Edits to a nanobody against a Sphingobium DnaJ domain

The target is a DnaJ domain-containing protein from an unclassified Sphingobium.

Target sequence: MIKWRNLDDPYSDRLASVRAQTPHDILGVPADCTKTQARRAYLALVKTYHPDHADPFMAAYNQEMLKLVNQAYAHVSKQAV

Starting nanobody, numbered sequentially: EVQLVESGGGLVQAGGSLRLSCAASGRTDSIEYVGWFRQAPGKERTFVARINWSDGSTYYADSVKGRFTISRDNAKNTVYLQMNSLKPEDTAIYYCAALVSISRFLLKLYWGQGTQVTVSS

Predicted structure:
Amino acid sequence: MIKWRNLDDPYSDRLASVRAQTPHDILGVPADCTKTQARRAYLALVKTYHPDHADPFMAAYNQEMLKLVNQAYAHVSKQAV
Amino acid sequence: EVQLVESGGGLVQAGGSLRLSCAASGRTDSIEYVGWFRQAPGKERTFVARINWSDGSTYYADSVKGRFTISRDNAKNTVYLQMNSLKPEDTAIYYCAALVSISRFLLKLYWGQGTQVTVSS
């Protein structure tokens, strides 16, 4: 039997909301962004969620956000000019 | 930018009670949770309790359930931790923390300076 707490981590609803967004929305760039715009947005987000600057109590959230940011960047940069 | 100021720590005998306060100021409209953590000498900082800023729901570490109560003053940006039936193992620096939505996807945890609680046997 799995022991569940009905109160989840305070950020799990936030992660569900992020997963529902488009790759461009996750990066915060327009659909017609350039590769340079995508790279700038990506590097800023990576710096924000970087483990060396992360509060240890935010580690799981930041780790998942980095995964989503990396996936979004891979998608956006492939399509950008 | 959220600032947190703790107060109410001190020395108390085992079985006694203390009430900690955490006053939040700054951009408090983006707070999602406020909570308490504690750090005993030589130990890592651990979760104690939290309260959801919007709906008031609470969550406690197993070690404090039934003894500690977290609450919020509806008129103020102040959170309380009522600590009853205190034990020597409750001795720690108690930190207030606020989980704040900085932007659409960015959450940040802000810390107070801490307040010492010492429970003598």
């Amino acid at each position: 039997m799995i022991k569940w707490r009905n109160l989840d981590d305070p950020y799990s609803d936030r992660l569900a909301s992020v997963r529902a967004q488009t790759p461009h929305d996750i990066l915060g760039v327009p659909a017609d962004c350039t590769k340079t715009q995508a790279r700038r947005a990506y590097l800023a987000l990576v710096k924000t969620y970087h483990p060396d600057h992360a509060d240890p109590f935010m580690a799981a959230y930041n780790q998942e956000m980095l995964k989503l940011v990396n996936q979004a960047y891979a998608h956006v940069s492939k399509q950008a000019v | 930018e959220v600032q947190l100021v703790e107060s109410g720590g001190g020395l108390v005998q085992a079985g006694g009670s203390l009430r900690l306060s955490c006053a939040a100021s700054g951009r408090t409209d983006s707070i999602e949770y406020v909570g308490w953590f504690r750090q005993a000498p030589g130990k890592e900082r651990t979760f104690v309790a939290r309260i959801n800023w919007s709906d008031g729901s609470t969550y406690y570490a197993d070690s404090v359930k039934g003894r500690f109560t977290i609450s919020r003053d509806n008129a103020k940006n102040t959170v309380y931790l009522q600590m009853n039936s205190l034990k020597p193992e409750d001795t720690a620096i108690y930190y207030c923390a606020a989980l704040v939505s900085i932007s659409r996807f960015l959450l940040k945890l802000y810390w107070g300076q801490g307040t010492q609680v010492t429970v003598s046997s």

All structures and outcomes here are a model's predictions, not laboratory measurements.

The first edit is R104F, in CDR3, and the predicted hold on the target is tighter. Arg104 hydrogen-bonded to target Gln21 and, through its backbone, to Arg14. Phenylalanine keeps the backbone bond and packs against target Arg14, Ser17, Val18 and Gln21, suggesting that this helical surface suits a ring better than a flexible, charged chain. The variant becomes the incumbent.

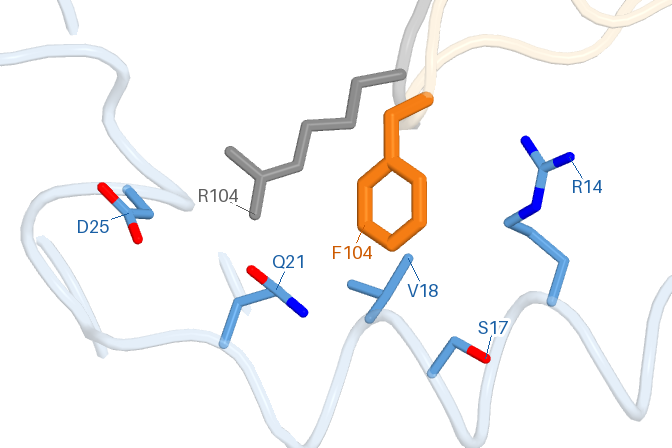
R104F beside target Arg14, Ser17, Val18 and Gln21, with the old side chain gray, the new one orange and target residues blue. Here and below, any dashes link polar atoms that lie close in one sampled model; a bond that most other predictions lack is treated as absent in the text.

The CDR3 mutation L109K severely compromises predicted affinity. Leu109 lies against target Asp55, Phe57 and Met58, whereas the lysine variant cannot be placed reliably. Burying a charge beside two hydrophobic residues probably costs more than the nearby aspartate could repay.

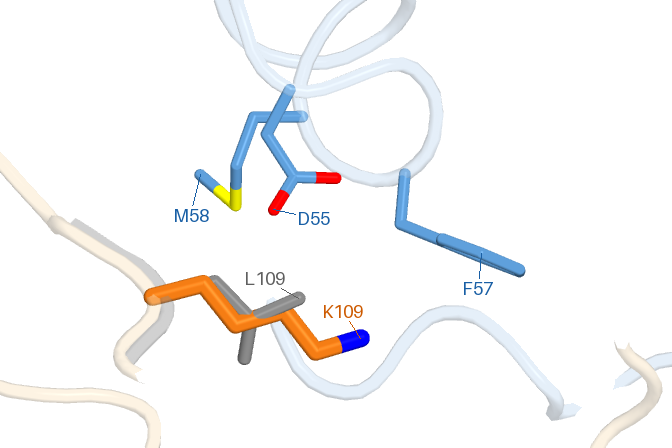
L109K laid onto the incumbent's pose, near target Asp55, Phe57 and Met58.

With L99S, also in CDR3, the binder is likely much looser than the incumbent. Leu99 touches target Pro10 and Met58, and with serine no dependable pose emerges. A small polar side chain presumably leaves this nonpolar space unfilled.

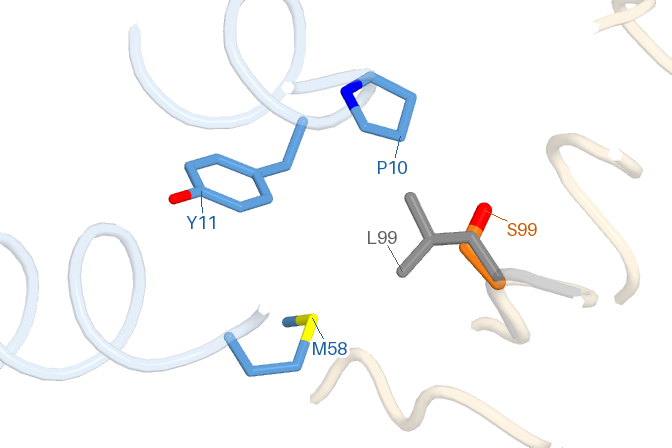
L99S laid onto the incumbent's pose, near target Pro10, Tyr11 and Met58.

The CDR3 edit S103H hurts predicted binding. Ser103 forms a backbone hydrogen bond with target Arg14, while histidine makes no lasting contact. The pose moves, and binder Arg50 and Tyr59 lose touch with target Leu7. Because the original bond involves only the backbone, the larger side chain may act by altering the loop's shape.

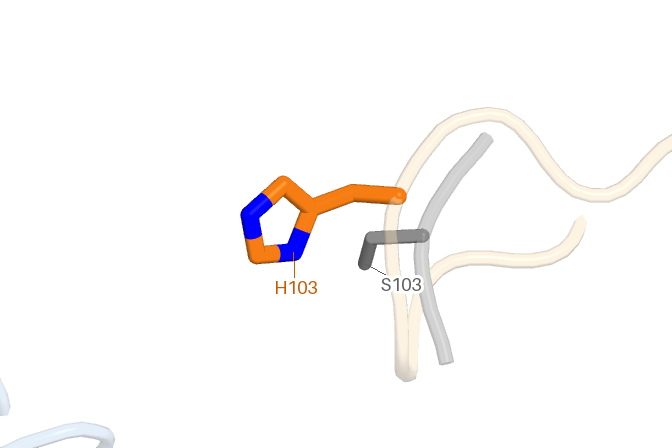
S103H, with no target residue close enough to draw.

F104T is evaluated next, and the resulting binder is predicted to be looser than the incumbent. Threonine preserves the backbone bond to target Arg14 but gives up the ring's packing along the helix through Gln21. It appears too short to cover that surface.

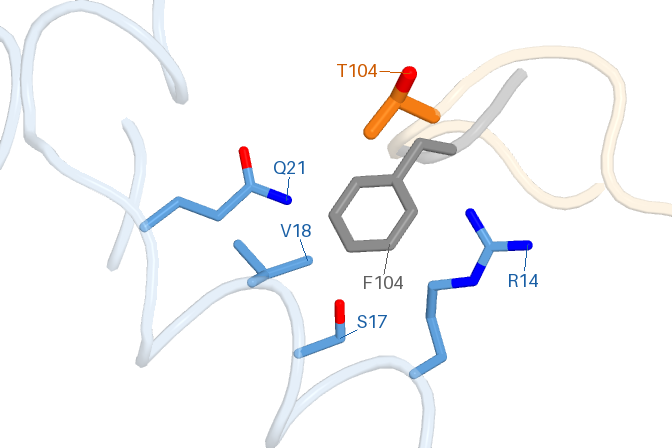
F104T beside target Arg14, Ser17, Val18 and Gln21.

The next variant combines F104L, L107F and L109I in CDR3, and its predicted hold is far looser. In the incumbent, Phe104 covers the target helix around Val18, Leu107 sits against Tyr11, Arg14 and Tyr61, and Leu109 meets Phe57 and Met58. The variant has no reliable pose. All three replacements are hydrophobic, so shape probably matters, though no single edit can be blamed.

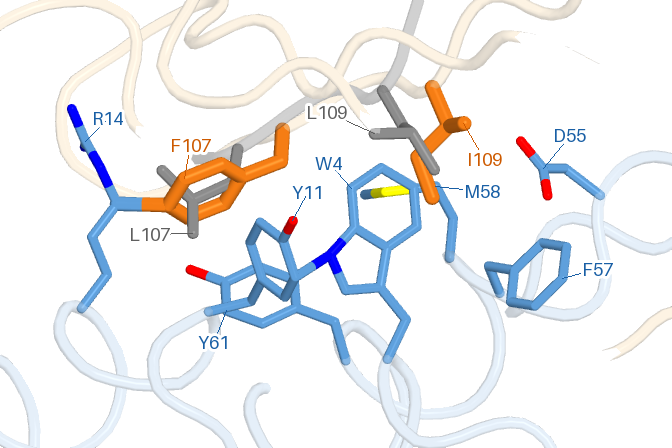
L107F and L109I among target Tyr11, Arg14, Phe57, Met58 and Tyr61.

The S103E mutation lowers predicted affinity. Glutamate loses serine's backbone bond to target Arg14 and forms no salt bridge in its place. The pose shifts, and binder Phe104 stops packing on Arg14 and Ser17. Together with the histidine result, this suggests that the loop prefers a small residue here.

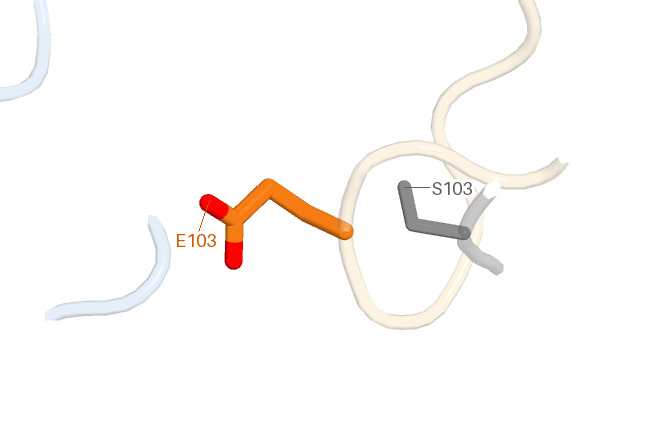
S103E, with no target residue within drawing range.

With L109W, the binder is likely tighter than the incumbent. Tryptophan gives up leucine's contact with target Asp55, but keeps Phe57 and Met58 and adds a hydrogen bond to Tyr11. An indole offers both a broad nonpolar face and a hydrogen-bond donor, which plausibly suits this mixed site. The edit is carried forward.

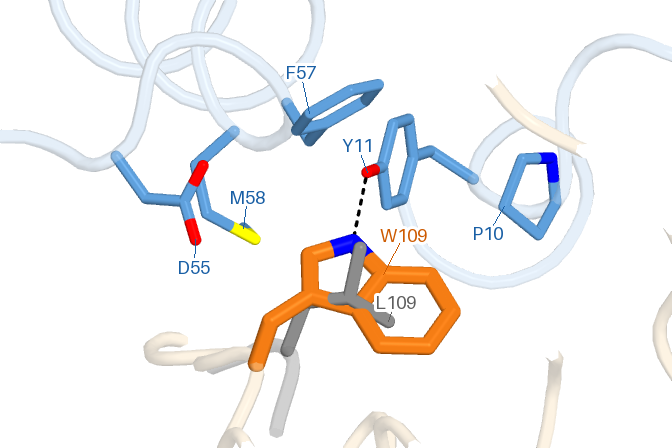
L109W among target Tyr11, Asp55, Phe57 and Met58.

The CDR1 edit Y33G weakens binding in the model. Tyr33 rests on target Pro10, and glycine has no side chain to replace that contact. Binder Arg50 also loses a hydrogen bond to the backbone of target Asp8. Lost packing and a more flexible loop could both contribute.

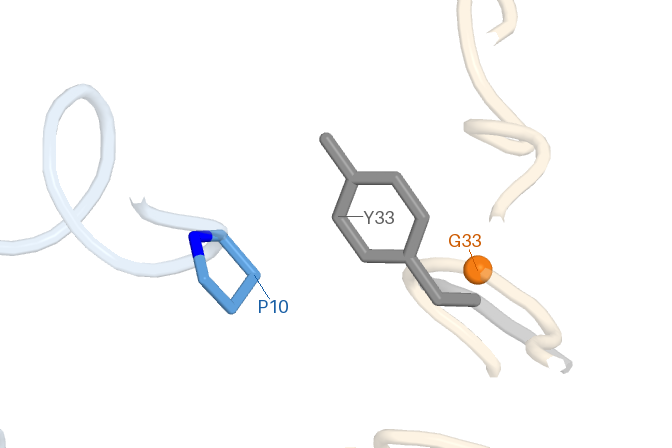
Y33G beside target Pro10.

Y33G is then evaluated with Y59L in CDR2 and L106Y in CDR3, and the binder is predicted to be much looser than the incumbent. In the incumbent, Tyr33 packs on target Pro10, Tyr59 grazes Leu7, and Leu106 lies on Thr48 and Tyr49. The variant yields no trustworthy pose. Y33G is unfavorable alone, but the contacts do not explain the larger loss.

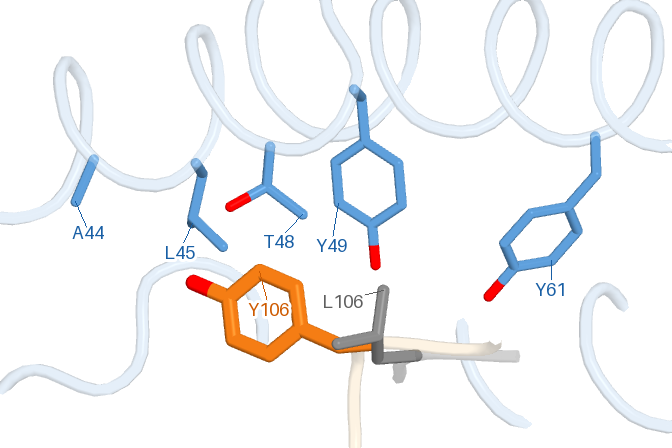
L106Y near target Thr48, Tyr49 and Tyr61.

The next variant joins the CDR2 edit R50P to Y59L and L106Y, and the predicted hold is tighter. Arg50 bonded to the backbone of target Asp8 and touched Pro10, whereas Pro50 packs on Trp4 and Leu7. Leu59 goes from tyrosine's marginal contact to packing along target Trp4 through Leu7, and Tyr106 keeps Thr48 but not Tyr49. Binder Glu32 and Tyr33 gain hydrogen bonds to the backbone of target Ile2, although the Pro10 contacts and the bond from binder Ser103 to Arg14 disappear. Compact nonpolar residues in CDR2 may make room for the target's N-terminal segment. No edit is tested alone, and all three are carried forward.

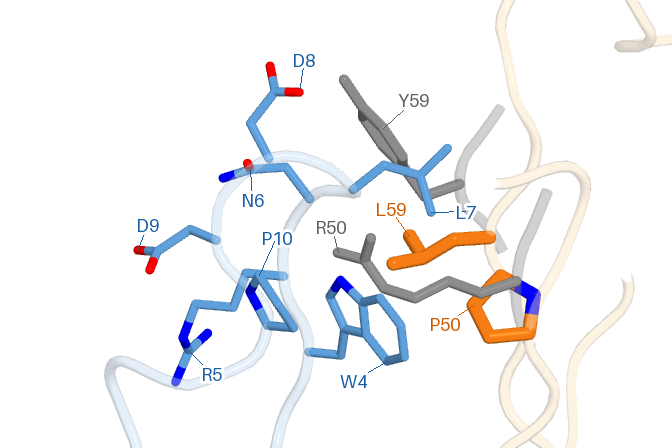
R50P and Y59L beside target Trp4, Leu7, Asp8 and Pro10.

Together, the mutations E32G in CDR1, S54D in CDR2 and F105L in CDR3 sharply reduce predicted affinity. Glycine loses Glu32's salt bridge to target Arg14 and its contacts with Ile2. Asp54 packs on target Met1, which serine only brushed. Leu105 retains phenylalanine's packing on target Val18, Ile26 and Met65 but no longer reaches Gln21 or Asp25. The losses at either 32 or 105 could underlie the result.

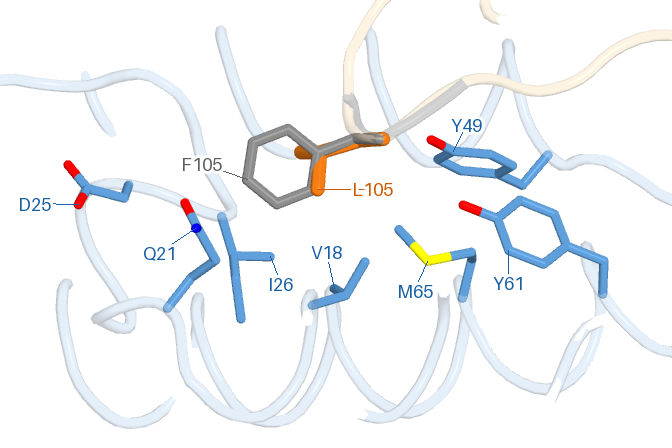
F105L among target Val18, Gln21, Asp25, Ile26 and Met65.

With Y33L, F104W and F105I, the binder is likely far looser than the incumbent. Leu33 still touches target Trp4 but lacks tyrosine's hydrogen bonds to the backbones of Ile2 and Trp4. Trp104 trades packing on target Arg14 and Ser17 for Ile26, while Ile105 packs only on Met65. The larger neighbor apparently cannot make up for the missing ring at 105, though the three effects cannot be separated.

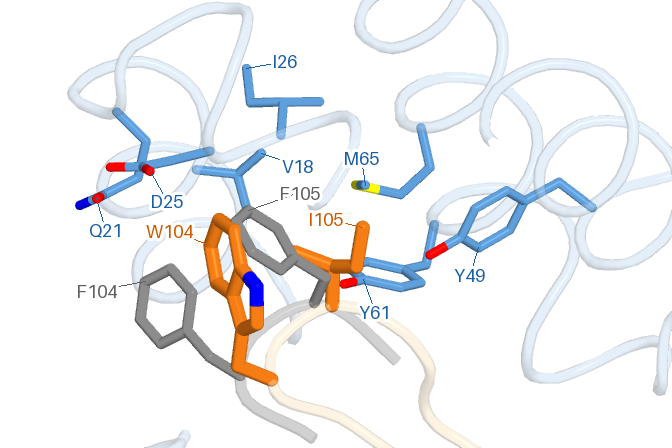
F104W and F105I near target Val18, Gln21, Ile26 and Met65.

The F105W edit greatly hurts predicted binding. Tryptophan keeps the backbone bonds to target Tyr49 and Tyr61 but loses phenylalanine's packing on Asp25 and Ile26. Binder Phe104 also loses contact with target Arg14 and Ser17. The indole may be too bulky to seat where the phenyl ring fits.

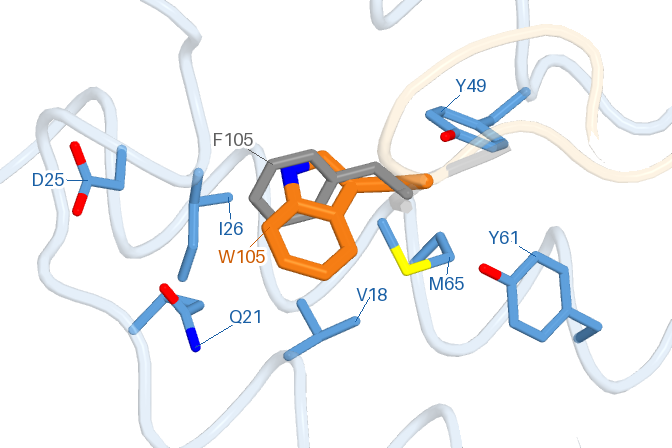
F105W among target Val18, Asp25, Ile26, Tyr49, Tyr61 and Met65.

E32K is evaluated next, giving a binder predicted to be looser than the incumbent. Glutamate's salt bridge with target Arg14 gives way to two positive charges close together. Binder residues 32 and 33 also lose their hydrogen bonds to the target's N-terminal backbone. Repulsion and the release of that segment are both plausible causes.

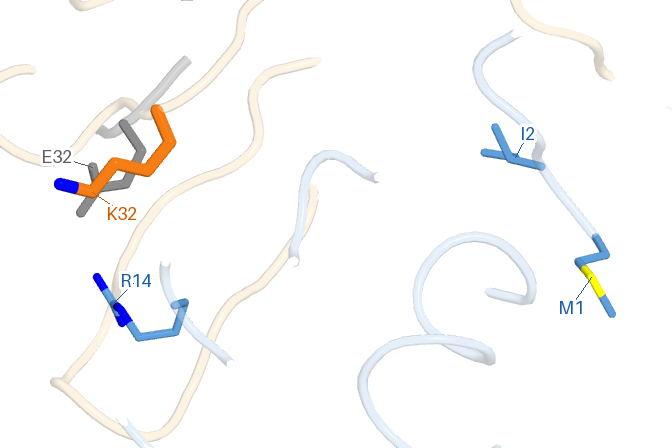
E32K near target Met1, Ile2 and Arg14.

The next variant combines D55S in CDR2 with the reversions F104R and W109L, and its predicted hold is much looser. Binder Asp55 only skims target Met1 and Lys3, and serine makes no stable contact. Arg104 keeps just the backbone bond to target Arg14, while Leu109 loses Trp4 and the bond to Tyr11. The pose also moves. This agrees with the earlier gains from both aromatic residues, but leaves the role of D55S unresolved.

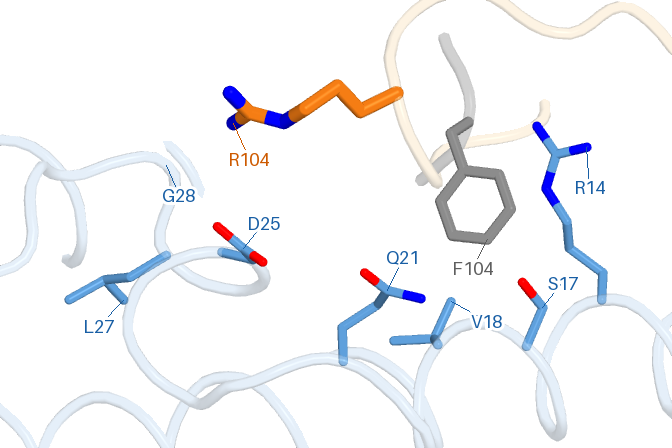
F104R beside target Arg14, Ser17, Val18 and Gln21.

The F105P mutation strongly compromises predicted affinity. Proline still touches target Val18 and Met65 but loses Gln21, Asp25 and Ile26. The backbone bond to target Tyr49 also goes, consistent with proline lacking an amide hydrogen, as does the bond from binder Ser101 to Arg14. Both side-chain fit and loop geometry probably suffer.

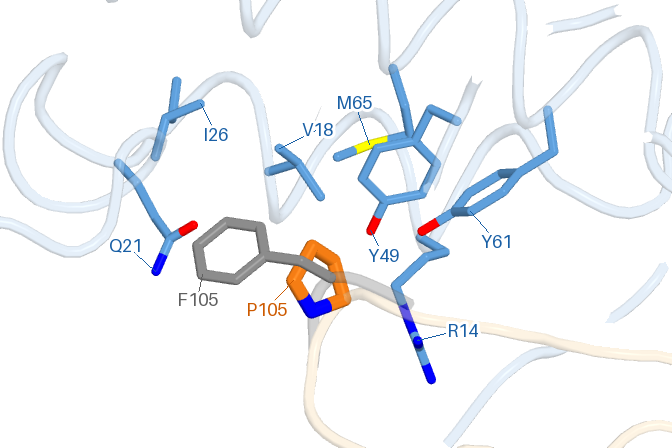
F105P among target Val18, Gln21, Ile26, Tyr49 and Tyr61.

The best design overall carries R50P, Y59L, R104F, L106Y and L109W. It has a confidently modelled interface and is predicted to bind far better than the starting nanobody.

Final sequence: EVQLVESGGGLVQAGGSLRLSCAASGRTDSIEYVGWFRQAPGKERTFVAPINWSDGSTLYADSVKGRFTISRDNAKNTVYLQMNSLKPEDTAIYYCAALVSISFFYLKWYWGQGTQVTVSS

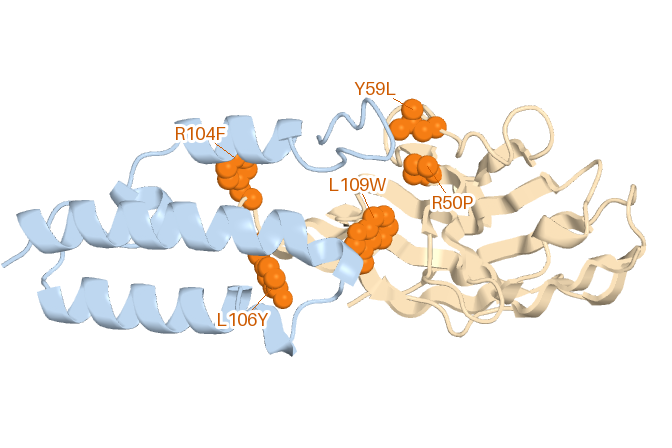
The final complex, with the target pale blue, the binder pale orange and side chains that differ from the start as orange spheres.

The predictions favor a largely hydrophobic CDR3 with closely fitted shapes. Binder position 105 wants phenylalanine against target Val18, Ile26 and Met65, with backbone bonds to Tyr49 and Tyr61. Position 104 favors phenylalanine along the helix from target Arg14 to Gln21, and 109 favors tryptophan, which covers Phe57 and Met58 while bonding to Tyr11. Binder Leu99 and Leu107 supply further packing, and framework Phe37, Arg45, Phe47 and Trp111 surround target Phe57.

Outside CDR3, the predictions favor an acidic residue at binder position 32, opposite target Arg14, and tyrosine at 33. Pro50 and Leu59 accommodate target Trp4 and Leu7, although their support comes only as a set with Tyr106. The modelled outcomes argue against lysine at 32 or 109, glycine at 33, serine at 99, larger residues at 103, arginine or threonine at 104, and tryptophan or proline at 105.